# Mutating a minibinder against a MoaD/ThiS family protein

The binder covered a patch of β-strands and neighbouring loops on a MoaD/ThiS family protein from a Chloroflexota bacterium, a surface that mixes exposed hydrophobic side chains with polar groups. The structures and effects described here came from structure prediction, and no binding was measured.

Target sequence: MTPDVIATVRIRIRPYADFGRFFSAEPGQTCVVSIEEGATVGDLLEAHGIEASVRVTLGVNNQLAARETQLKDGDNLEVLAPMSGGSTQ

Starting binder, 88 residues: EKDIMVPFELDDAKDGYDDGYGVILIHAADGKYTLNLEVGDFGKEATATSKEEAKKLIELLIENLKEYDEGFDEADEVLKKIKEALDQ

Predicted structure:
């Protein structure tokens, strides 16, 4: 019997503005994290302290994404604050 | 249908200005390309009716950013990402 192994995927994350503080990265710097296979963008964000109530604009591999978007090994994730139309502080 | 999203930082983002980062969004559907540039509180929308026209509009937007702001070292990489995404 092979031992149970939790499959993980590696995600390259580039947080923008103040989101670097959630990933131990400077603004605009890329970091690599591992998360369980099958995880969504939302799962990754919450695992790093960005709660579901925090409004964000998300990109995966240079395409607009949502918290429900499933992550695959090697995906590039970009996290921004909402830009125009938002009046959040 | 395609929703391209390419964020970027202008060079003055490191000086603490909140208008130093932005995003270029392109919605492509039915042969029409709706381009949105968002930088800080500034936003601009344009439309194109071909991939080639969209590429030209993006080139102009990026050149304006290079000339207007304190600098945009990421310009060539951002343009490359957008062109690659449009070609996919």
């Amino acid at each position: 019997m092979t031992p149970d192994v939790i499959a993980t995927v590696r995600i390259r994350i580039r947080p923008y503005a103040d989101f670097g503080r959630f990933f131990s990265a400077e603004p605009g710097q890329t970091c690599v994290v591992s998360i369980e296979e099958g995880a969504t963008v939302g799962d990754l964000l919450e695992a790093h302290g960005i709660e579901a109530s925090v409004r964000v604009t998300l990109g995966v591999n240079n395409q607009l994404a949502a918290r429900e978007t499933q992550l695959k090994d090697g995906d590039n994730l970009e996290v921004l604050a909402p830009m125009s139309g938002g009046s959040t502080q | 249908e395609k929703d391209i999203m390419v964020p970027f930082e202008l060079d003055d983002a490191k000086d603490g200005y909140d208008d130093g980062y932005g995003v270029i969004l392109i919605h492509a559907a039915d042969g029409k390309y709706t381009l949105n540039l968002e930088v800080g509180d500034f936003g601009k929308e344009a439309t194109a009716t071909s991939k080639e026209e969209a590429k030209k509009l993006i080139e102009l937007l990026i050149e304006n950013l290079k000339e207007y702001d304190e600098g945009f070292d990421e310009a060539d990489e951002v343009l490359k990402k957008i062109k690659e995404a449009l070609d996919q």

In the starting model, the binder's first strand ran along the target, with D3 and M5 making backbone hydrogen bonds to target L64 and N62. Binder P7 rested on target Y16, E78 and L80, while binder Y21 and E38 both reached target M83. Each step mutated the reference, meaning the best design up to that point, and was compared with it.

## 1. D3N and D18P

Binding-wise, the D3N/D18P variant was predicted to be essentially unchanged. Binder N3 kept the backbone hydrogen bond to target L64, which needs no particular side chain, although it no longer packed against that leucine. Binder position 18, in a loop, had no persistent target contact as either aspartate or proline. The starting design remained the reference.

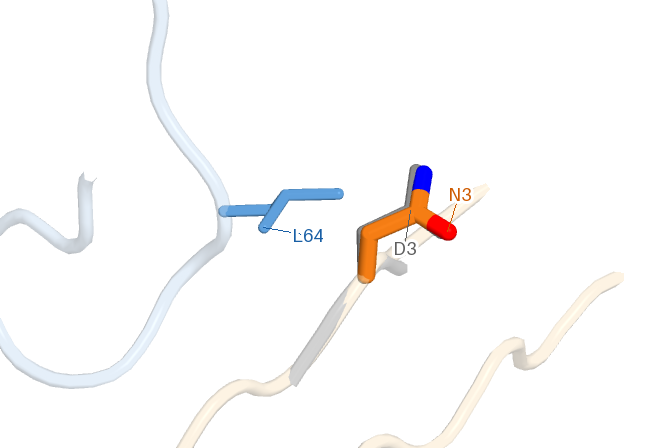
D3N beside target L64, with the old side chain in gray, the new one in orange and target residues in blue. Only one of the repeated predictions is pictured each time, with dashes for its possible hydrogen bonds; the discussion ignores those that don't recur across predictions.

## 2. D3N and E9L

The predicted binding outcome for D3N with E9L, relative to the reference, was a gain. N3 preserved the aspartate's contacts with target L64. Binder E9 had lain against target Y16 and hydrogen-bonded to the G28 backbone; leucine gave up that bond and packed across Y16, P27 and G28. Binder Y21 also gained a hydrogen bond to the target A81 backbone, while binder M5 lost touch with target T57 and Q63.

Tyrosine and proline rings offer a nonpolar surface that should suit leucine, making E9L the likelier contributor, though it was not tested alone. Both mutations were carried forward.

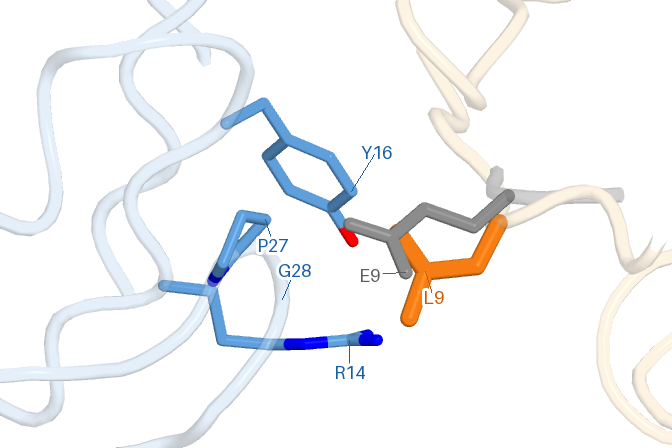
E9L with target R14, Y16, P27 and G28.

## 3. L25F

Against the target, the L25F variant was predicted to perform better than the reference. From the binder's second strand, L25 had reached only target L64. Phenylalanine kept that contact and added T57, M83, G85 and G86. Glycines leave the backbone accessible to a flat ring, and the broader coverage probably outweighed binder M5 losing its packing on target L58 and a hydrogen bond to N62. L25F joined the reference.

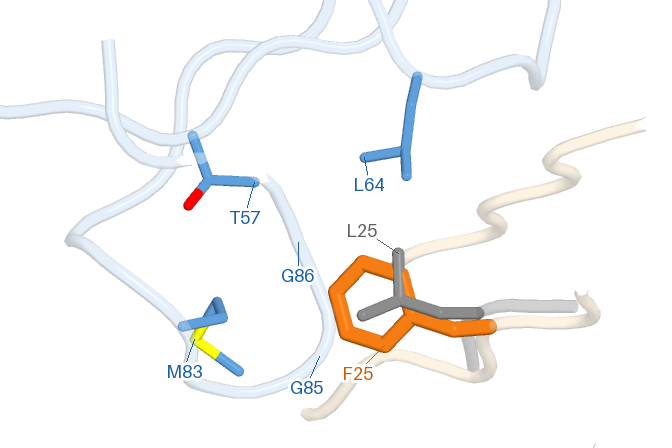
L25F among target T57, L64, M83, G85 and G86.

## 4. V6L and Y21W

Predicted binding was severely impaired in the V6L/Y21W variant. Binder V6 had packed against target N62, whereas leucine found no lasting contact. At binder position 21, tryptophan covered target Y16, A17, L80 and M83 as tyrosine had, but touched A81 without hydrogen-bonding to its backbone. Binder N3 and F25 also lost their packing on target L64. The bulkier ring may have disturbed the fit, but so might V6L. Neither was kept.

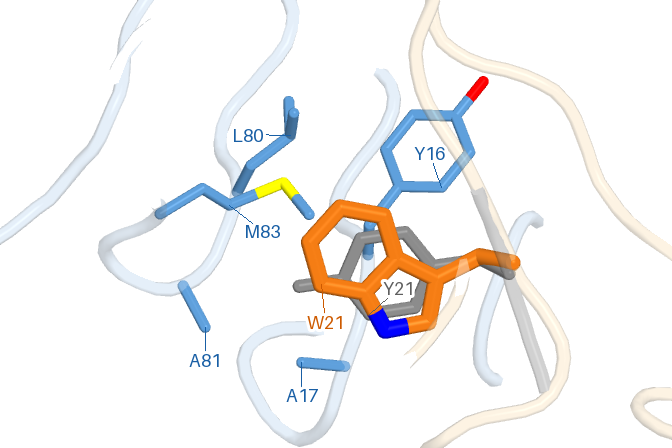
Y21W with target Y16, A17, L80, A81 and M83.

## 5. F8V and K81F

For F8V with K81F, the computed binding outcome was a large loss. Replacing binder K81, on the third helix, removed a positive charge near target R14 and brought a ring onto N62, both seemingly helpful. Binder F8 had only grazed target Y16, and valine made no regular contact. Meanwhile binder V6 lost target N62, and binder L9 lost G28. F8 may support the first strand from within the binder, although this pair could not establish that. Both were discarded.

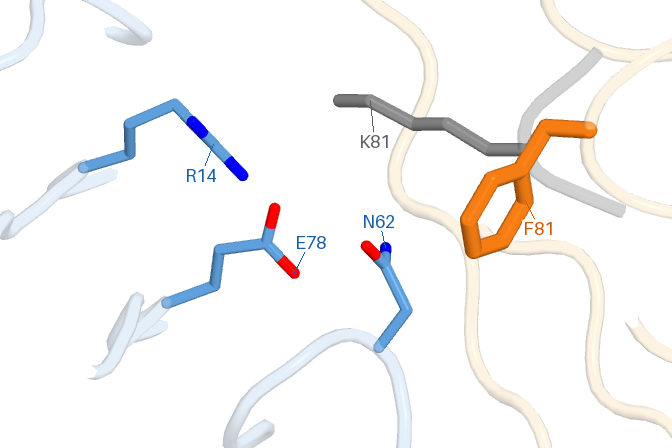
K81F near target R14, N62 and E78.

## 6. L9V and V23N

The L9V/V23N variant was predicted to perform far worse against the target than the reference. It could not be placed reliably on the target, so its contacts were unknown. Binder L9 had covered target Y16, P27 and G28, and binder V23 had sat on L80 and M83. Valine has less reach than leucine, and asparagine would put an amide against a hydrophobic patch; either could have been responsible. The reference stood.

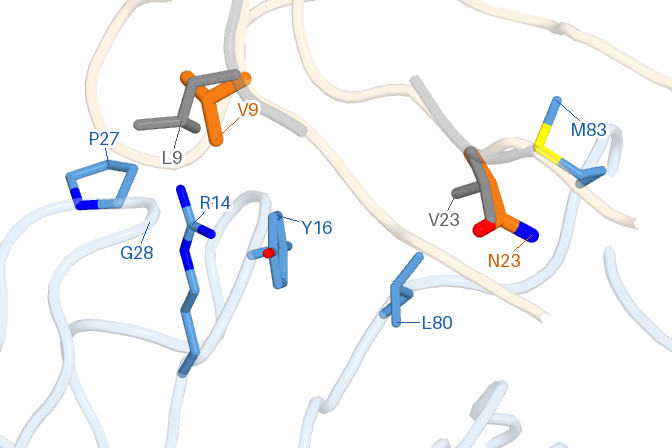
L9V and V23N with target R14, Y16, P27, G28, L80 and M83.

## 7. N3L and F8I

In binding terms, the N3L/F8I variant was modelled as greatly impaired. Binder L3 retained both the backbone hydrogen bond and the packing with target L64, while I8 lost the faint contact with target Y16. The larger changes lay elsewhere: binder L9 left target P27 and G28, and binder F25 left M83. As in step 5, replacing F8 coincided with a looser L9, again suggesting a supporting role for the ring without isolating it. Neither mutation was retained.

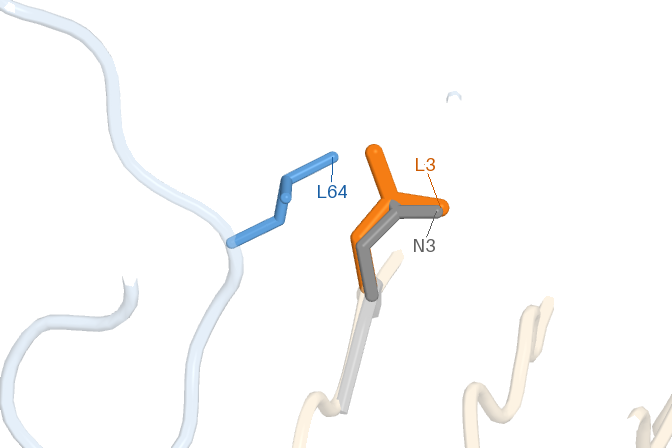
N3L beside target L64.

## 8. N3D

The expected binding outcome for N3D, compared with the reference, was a wash. Restoring the binder's original aspartate preserved the backbone hydrogen bond and packing with target L64. Charge evidently mattered little here, which strengthened the case that E9L had driven the gain in step 2. The reference kept N3.

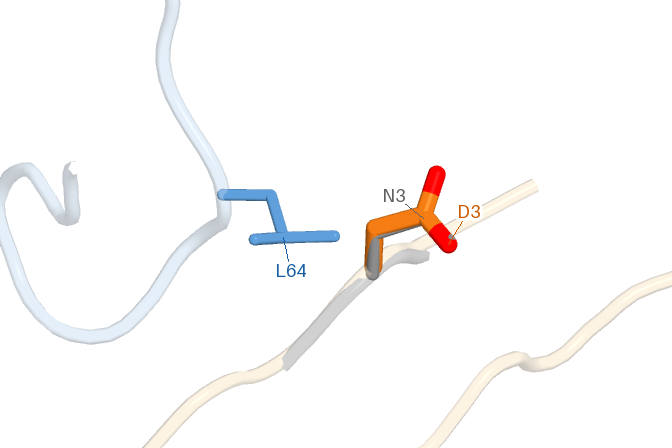
N3D beside target L64.

## 9. I4H and Y21W

Against the target, the I4H/Y21W variant fared far worse than the reference in the prediction. Binder position 4 only brushed target N62 and Q63 with either side chain. W21 again occupied the tyrosine's patch without its hydrogen bond to target A81, and an added bond from binder M5 to target N62 did not rescue the design. A large loss with a different partner mutation made Y21W the common suspect, though I4H could have contributed. Both were dropped.

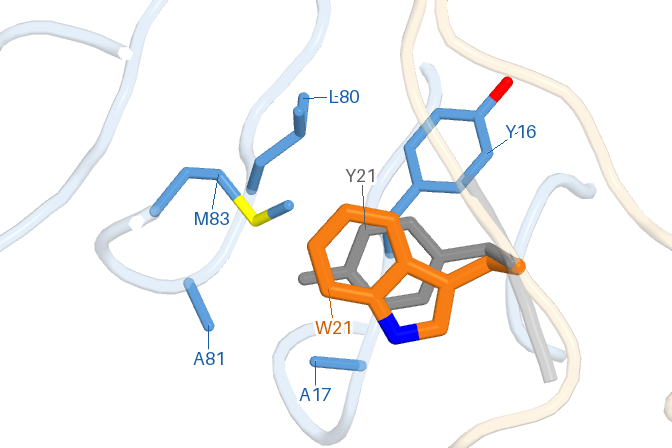
Y21W against target Y16, A17, L80, A81 and M83.

## 10. Y21N and F25I

Binding was predicted to be impaired in the Y21N/F25I variant. Binder N21 hydrogen-bonded to the target A17 backbone but surrendered all the tyrosine's packing and its bond to A81. Binder I25 retained only target M83 from the phenylalanine's wide footprint. Binder L9 also lost target G28, and the salt bridge from binder E74 to target R14 disappeared. Removing both rings probably left too much nonpolar surface uncovered. The reference was unchanged.

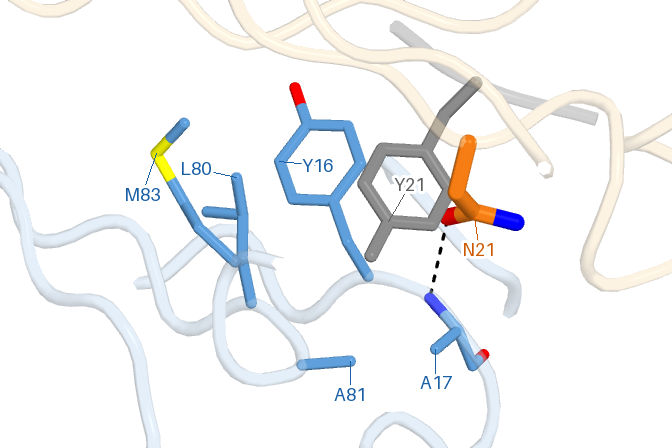
Y21N with target Y16, A17, L80, A81 and M83.

## 11. E38M and K81M

Relative to the reference, the modelled binding outcome for E38M with K81M was a loss. From the binder's third strand, E38 had packed on target M83 and S84, hydrogen-bonding to the serine side chain and to the backbone of S84 and G85. Methionine kept only the M83 packing, and binder F25 lost target L64. Binder M81 removed the like charge near target R14 but scarcely reached N62. The missing glutamate hydrogen bonds seemed the likeliest cost, and neither mutation was kept.

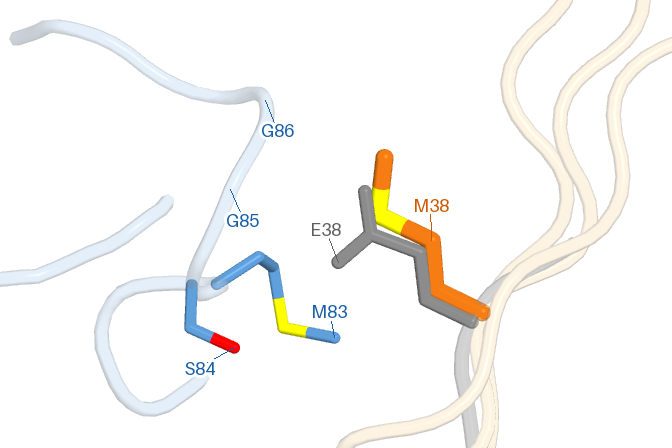
E38M beside target M83, S84, G85 and G86.

## 12. Y21E and E74F

The Y21E/E74F variant was expected to perform far worse than the reference against the target. Binder E21 touched target Y16 and hydrogen-bonded to the A17 backbone, but abandoned L80, A81 and M83. Binder F74 gave up the salt bridge to target R14 with no replacement, and binder L9 slipped off target P27 and G28. A carboxylate seemed poorly suited to the tyrosine's largely hydrophobic site, although the two effects could not be separated. Both were set aside.

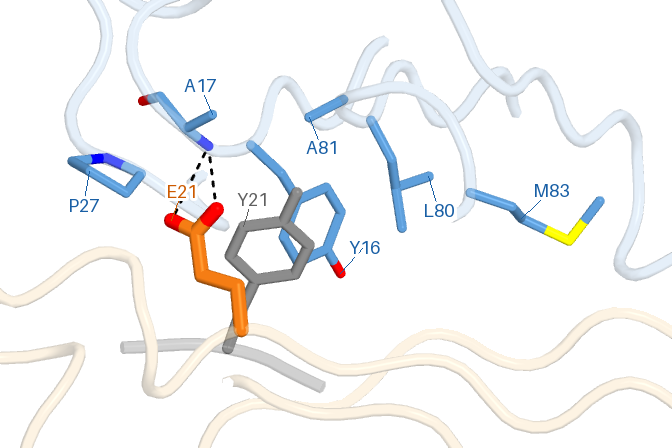
Y21E with target Y16, A17, P27, L80, A81 and M83.

## 13. Y21D and E38L

Binding-wise, the Y21D/E38L variant was impaired in the model. Like asparagine before it, binder D21 made only a hydrogen bond to the target A17 backbone. Binder L38 touched target M83 but could not hydrogen-bond to S84 or G85, and binder F25 again lost target L64. The pair apparently mismatched both sites, putting charge on a nonpolar patch and hydrocarbon beside hydrogen-bond donors. The reference stayed in place.

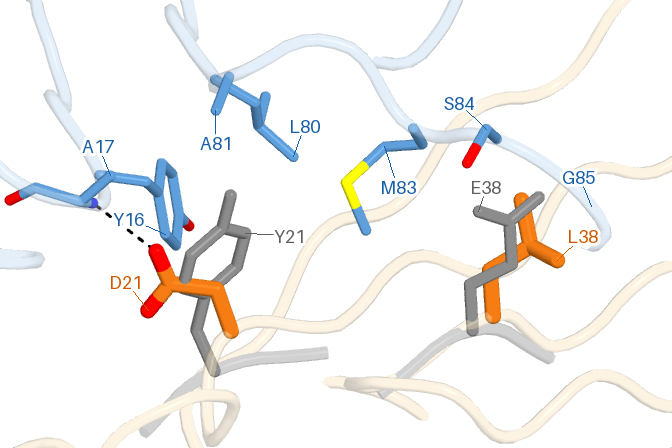
Y21D and E38L with target Y16, A17, L80, A81, M83, S84 and G85.

## 14. M5W

The predicted binding outcome for M5W was a large loss against the reference. Binder M5 had nestled among target G59, Q63, L64 and L80, its backbone paired with N62. Tryptophan held no consistent contact, and the binder shifted on the target, with N3 losing target L64 and L9 losing target P27. A flexible methionine could fit over the glycine, where a broad, rigid indole probably had no room. M5 was retained.

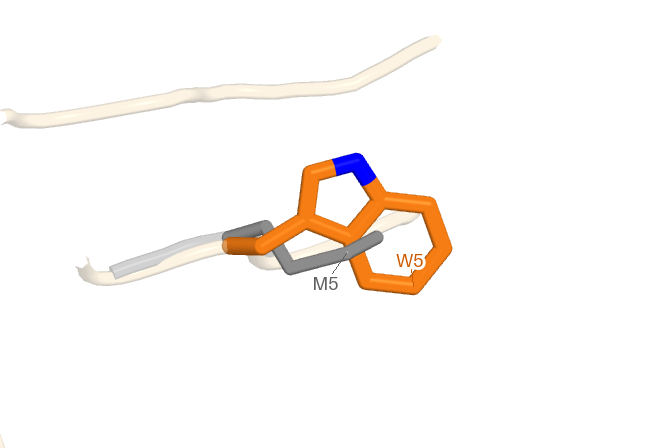
M5W with the old binder laid onto the new pose, and no target residue close enough to be drawn.

## 15. F25L and E38D

Against the target, the F25L/E38D variant was computed to perform worse than the reference. Binder L25 fell back to target L64 alone, undoing step 3. Binder D38 kept the charge but, a methylene shorter, only skimmed target M83 and made no hydrogen bonds to S84 or G85. Reach therefore seemed important at both positions, though F25L alone might have explained the loss. Neither was carried forward.

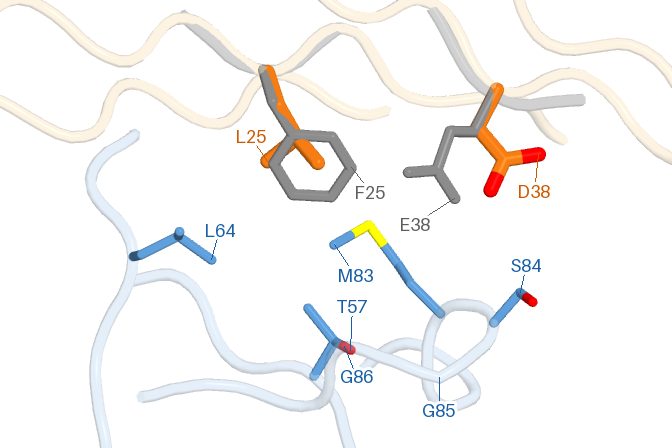
F25L and E38D with target T57, L64, M83, S84, G85 and G86.

## 16. G43E and A85L

Predicted binding was improved in the G43E/A85L variant. Neither original residue had held a target contact. E43, on the binder's fourth strand, now hydrogen-bonded to target S84, and L85, on its third helix, packed against target N62. Binder M5 gained a hydrogen bond to N62, and the binder's D18 touched the target's D18. Binder V6 lost N62, and binder E74 lost its salt bridge to target R14.

The longer side chains plausibly extended the interface at its margins, though neither could be credited alone. Both entered the reference.

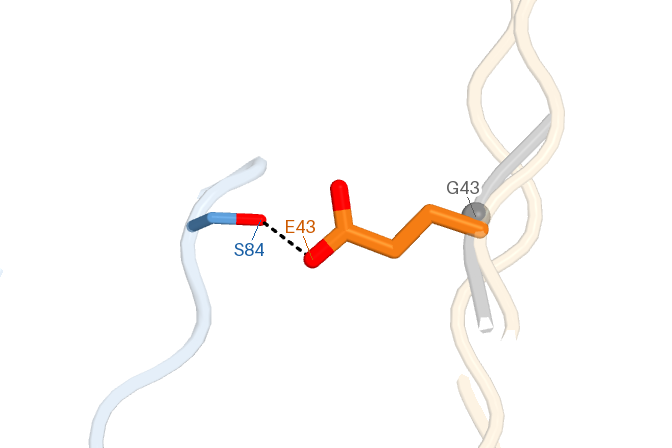
G43E beside target S84.

## 17. L57K and E84D

With the new reference as the comparison, the computed binding outcome for L57K with E84D was a wash. These positions, on the binder's second and third helices, had no sustained target contact before or after. The binder's D18 lost its packing against target A17 and D18, suggesting that those contacts contributed little. Neither mutation was adopted.

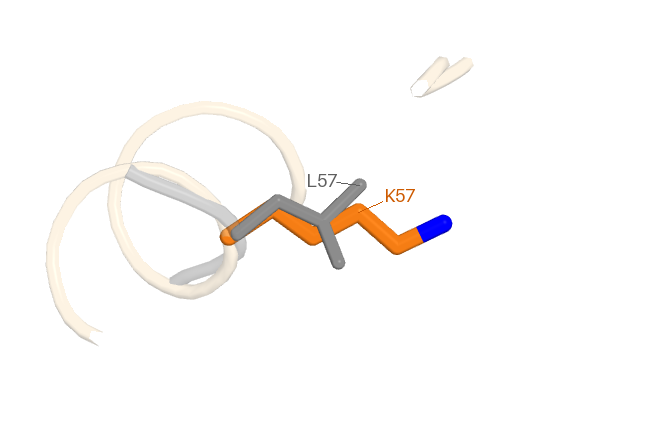
L57K, with no target residue close enough to be drawn.

## 18. E1S and E74D

Against the target, the E1S/E74D variant was predicted to perform on par with the reference. Neither the binder's N-terminal residue nor its position 74 engaged the target in either form. The salt bridge to target R14 had already gone in step 16, so shortening E74 presumably had little to disturb. The reference was kept.

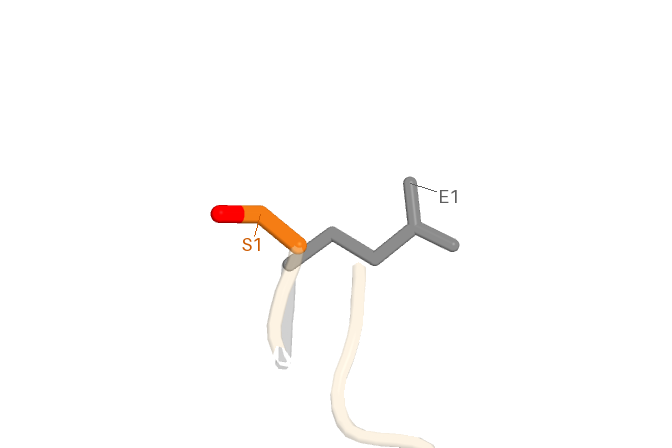
E1S, with no target residue near enough to be drawn.

## What this target wants from a binder

The best design came from step 16 and carried D3N, E9L, L25F, G43E and A85L. Its interface was modelled with confidence, and its predicted binding was far better than that of the starting design.

Final sequence: EKNIMVPFLLDDAKDGYDDGYGVIFIHAADGKYTLNLEVGDFEKEATATSKEEAKKLIELLIENLKEYDEGFDEADEVLKKIKELLDQ

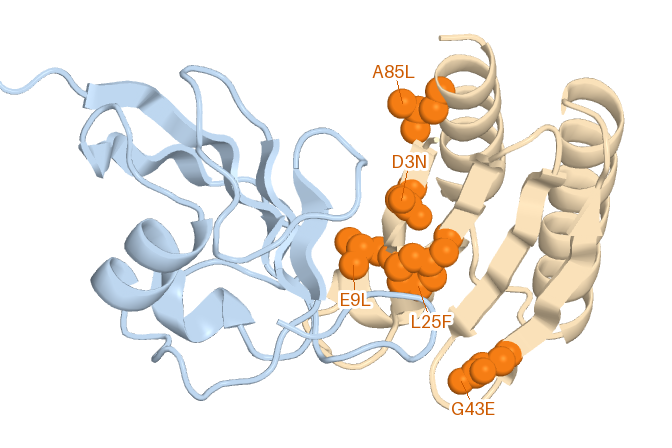
The final complex, with the target in pale blue, the binder in pale orange and side chains that differ from the start as orange spheres.

The predictions favored a first strand paired with the target backbone at N62 and L64. Along that strand, binder position 3 accepted aspartate or asparagine, position 5 suited a flexible methionine, and position 9 suited leucine over target Y16, P27 and G28. Binder P7, never varied, lay on target Y16, E78 and L80.

On the second strand, they favored hydrophobic coverage around target M83: tyrosine at binder position 21, valine at 23 and phenylalanine at 25, with the evidence clearest for F25. The adjoining target S84 and G85 called for a long hydrogen-bond acceptor, supplied by binder E38. Adding binder E43 beside target S84 together with binder L85 against target N62 helped further, whereas the salt bridge to target R14 appeared dispensable.

The clearest thing to avoid was tryptophan at binder position 5. On the evidence of paired mutations, the predictions also disfavored replacing Y21 with tryptophan or a smaller polar residue, shortening E38 or making it nonpolar, combining a shorter residue at 9 with a polar one at 23, and replacing F8, even though its ring hardly met the target.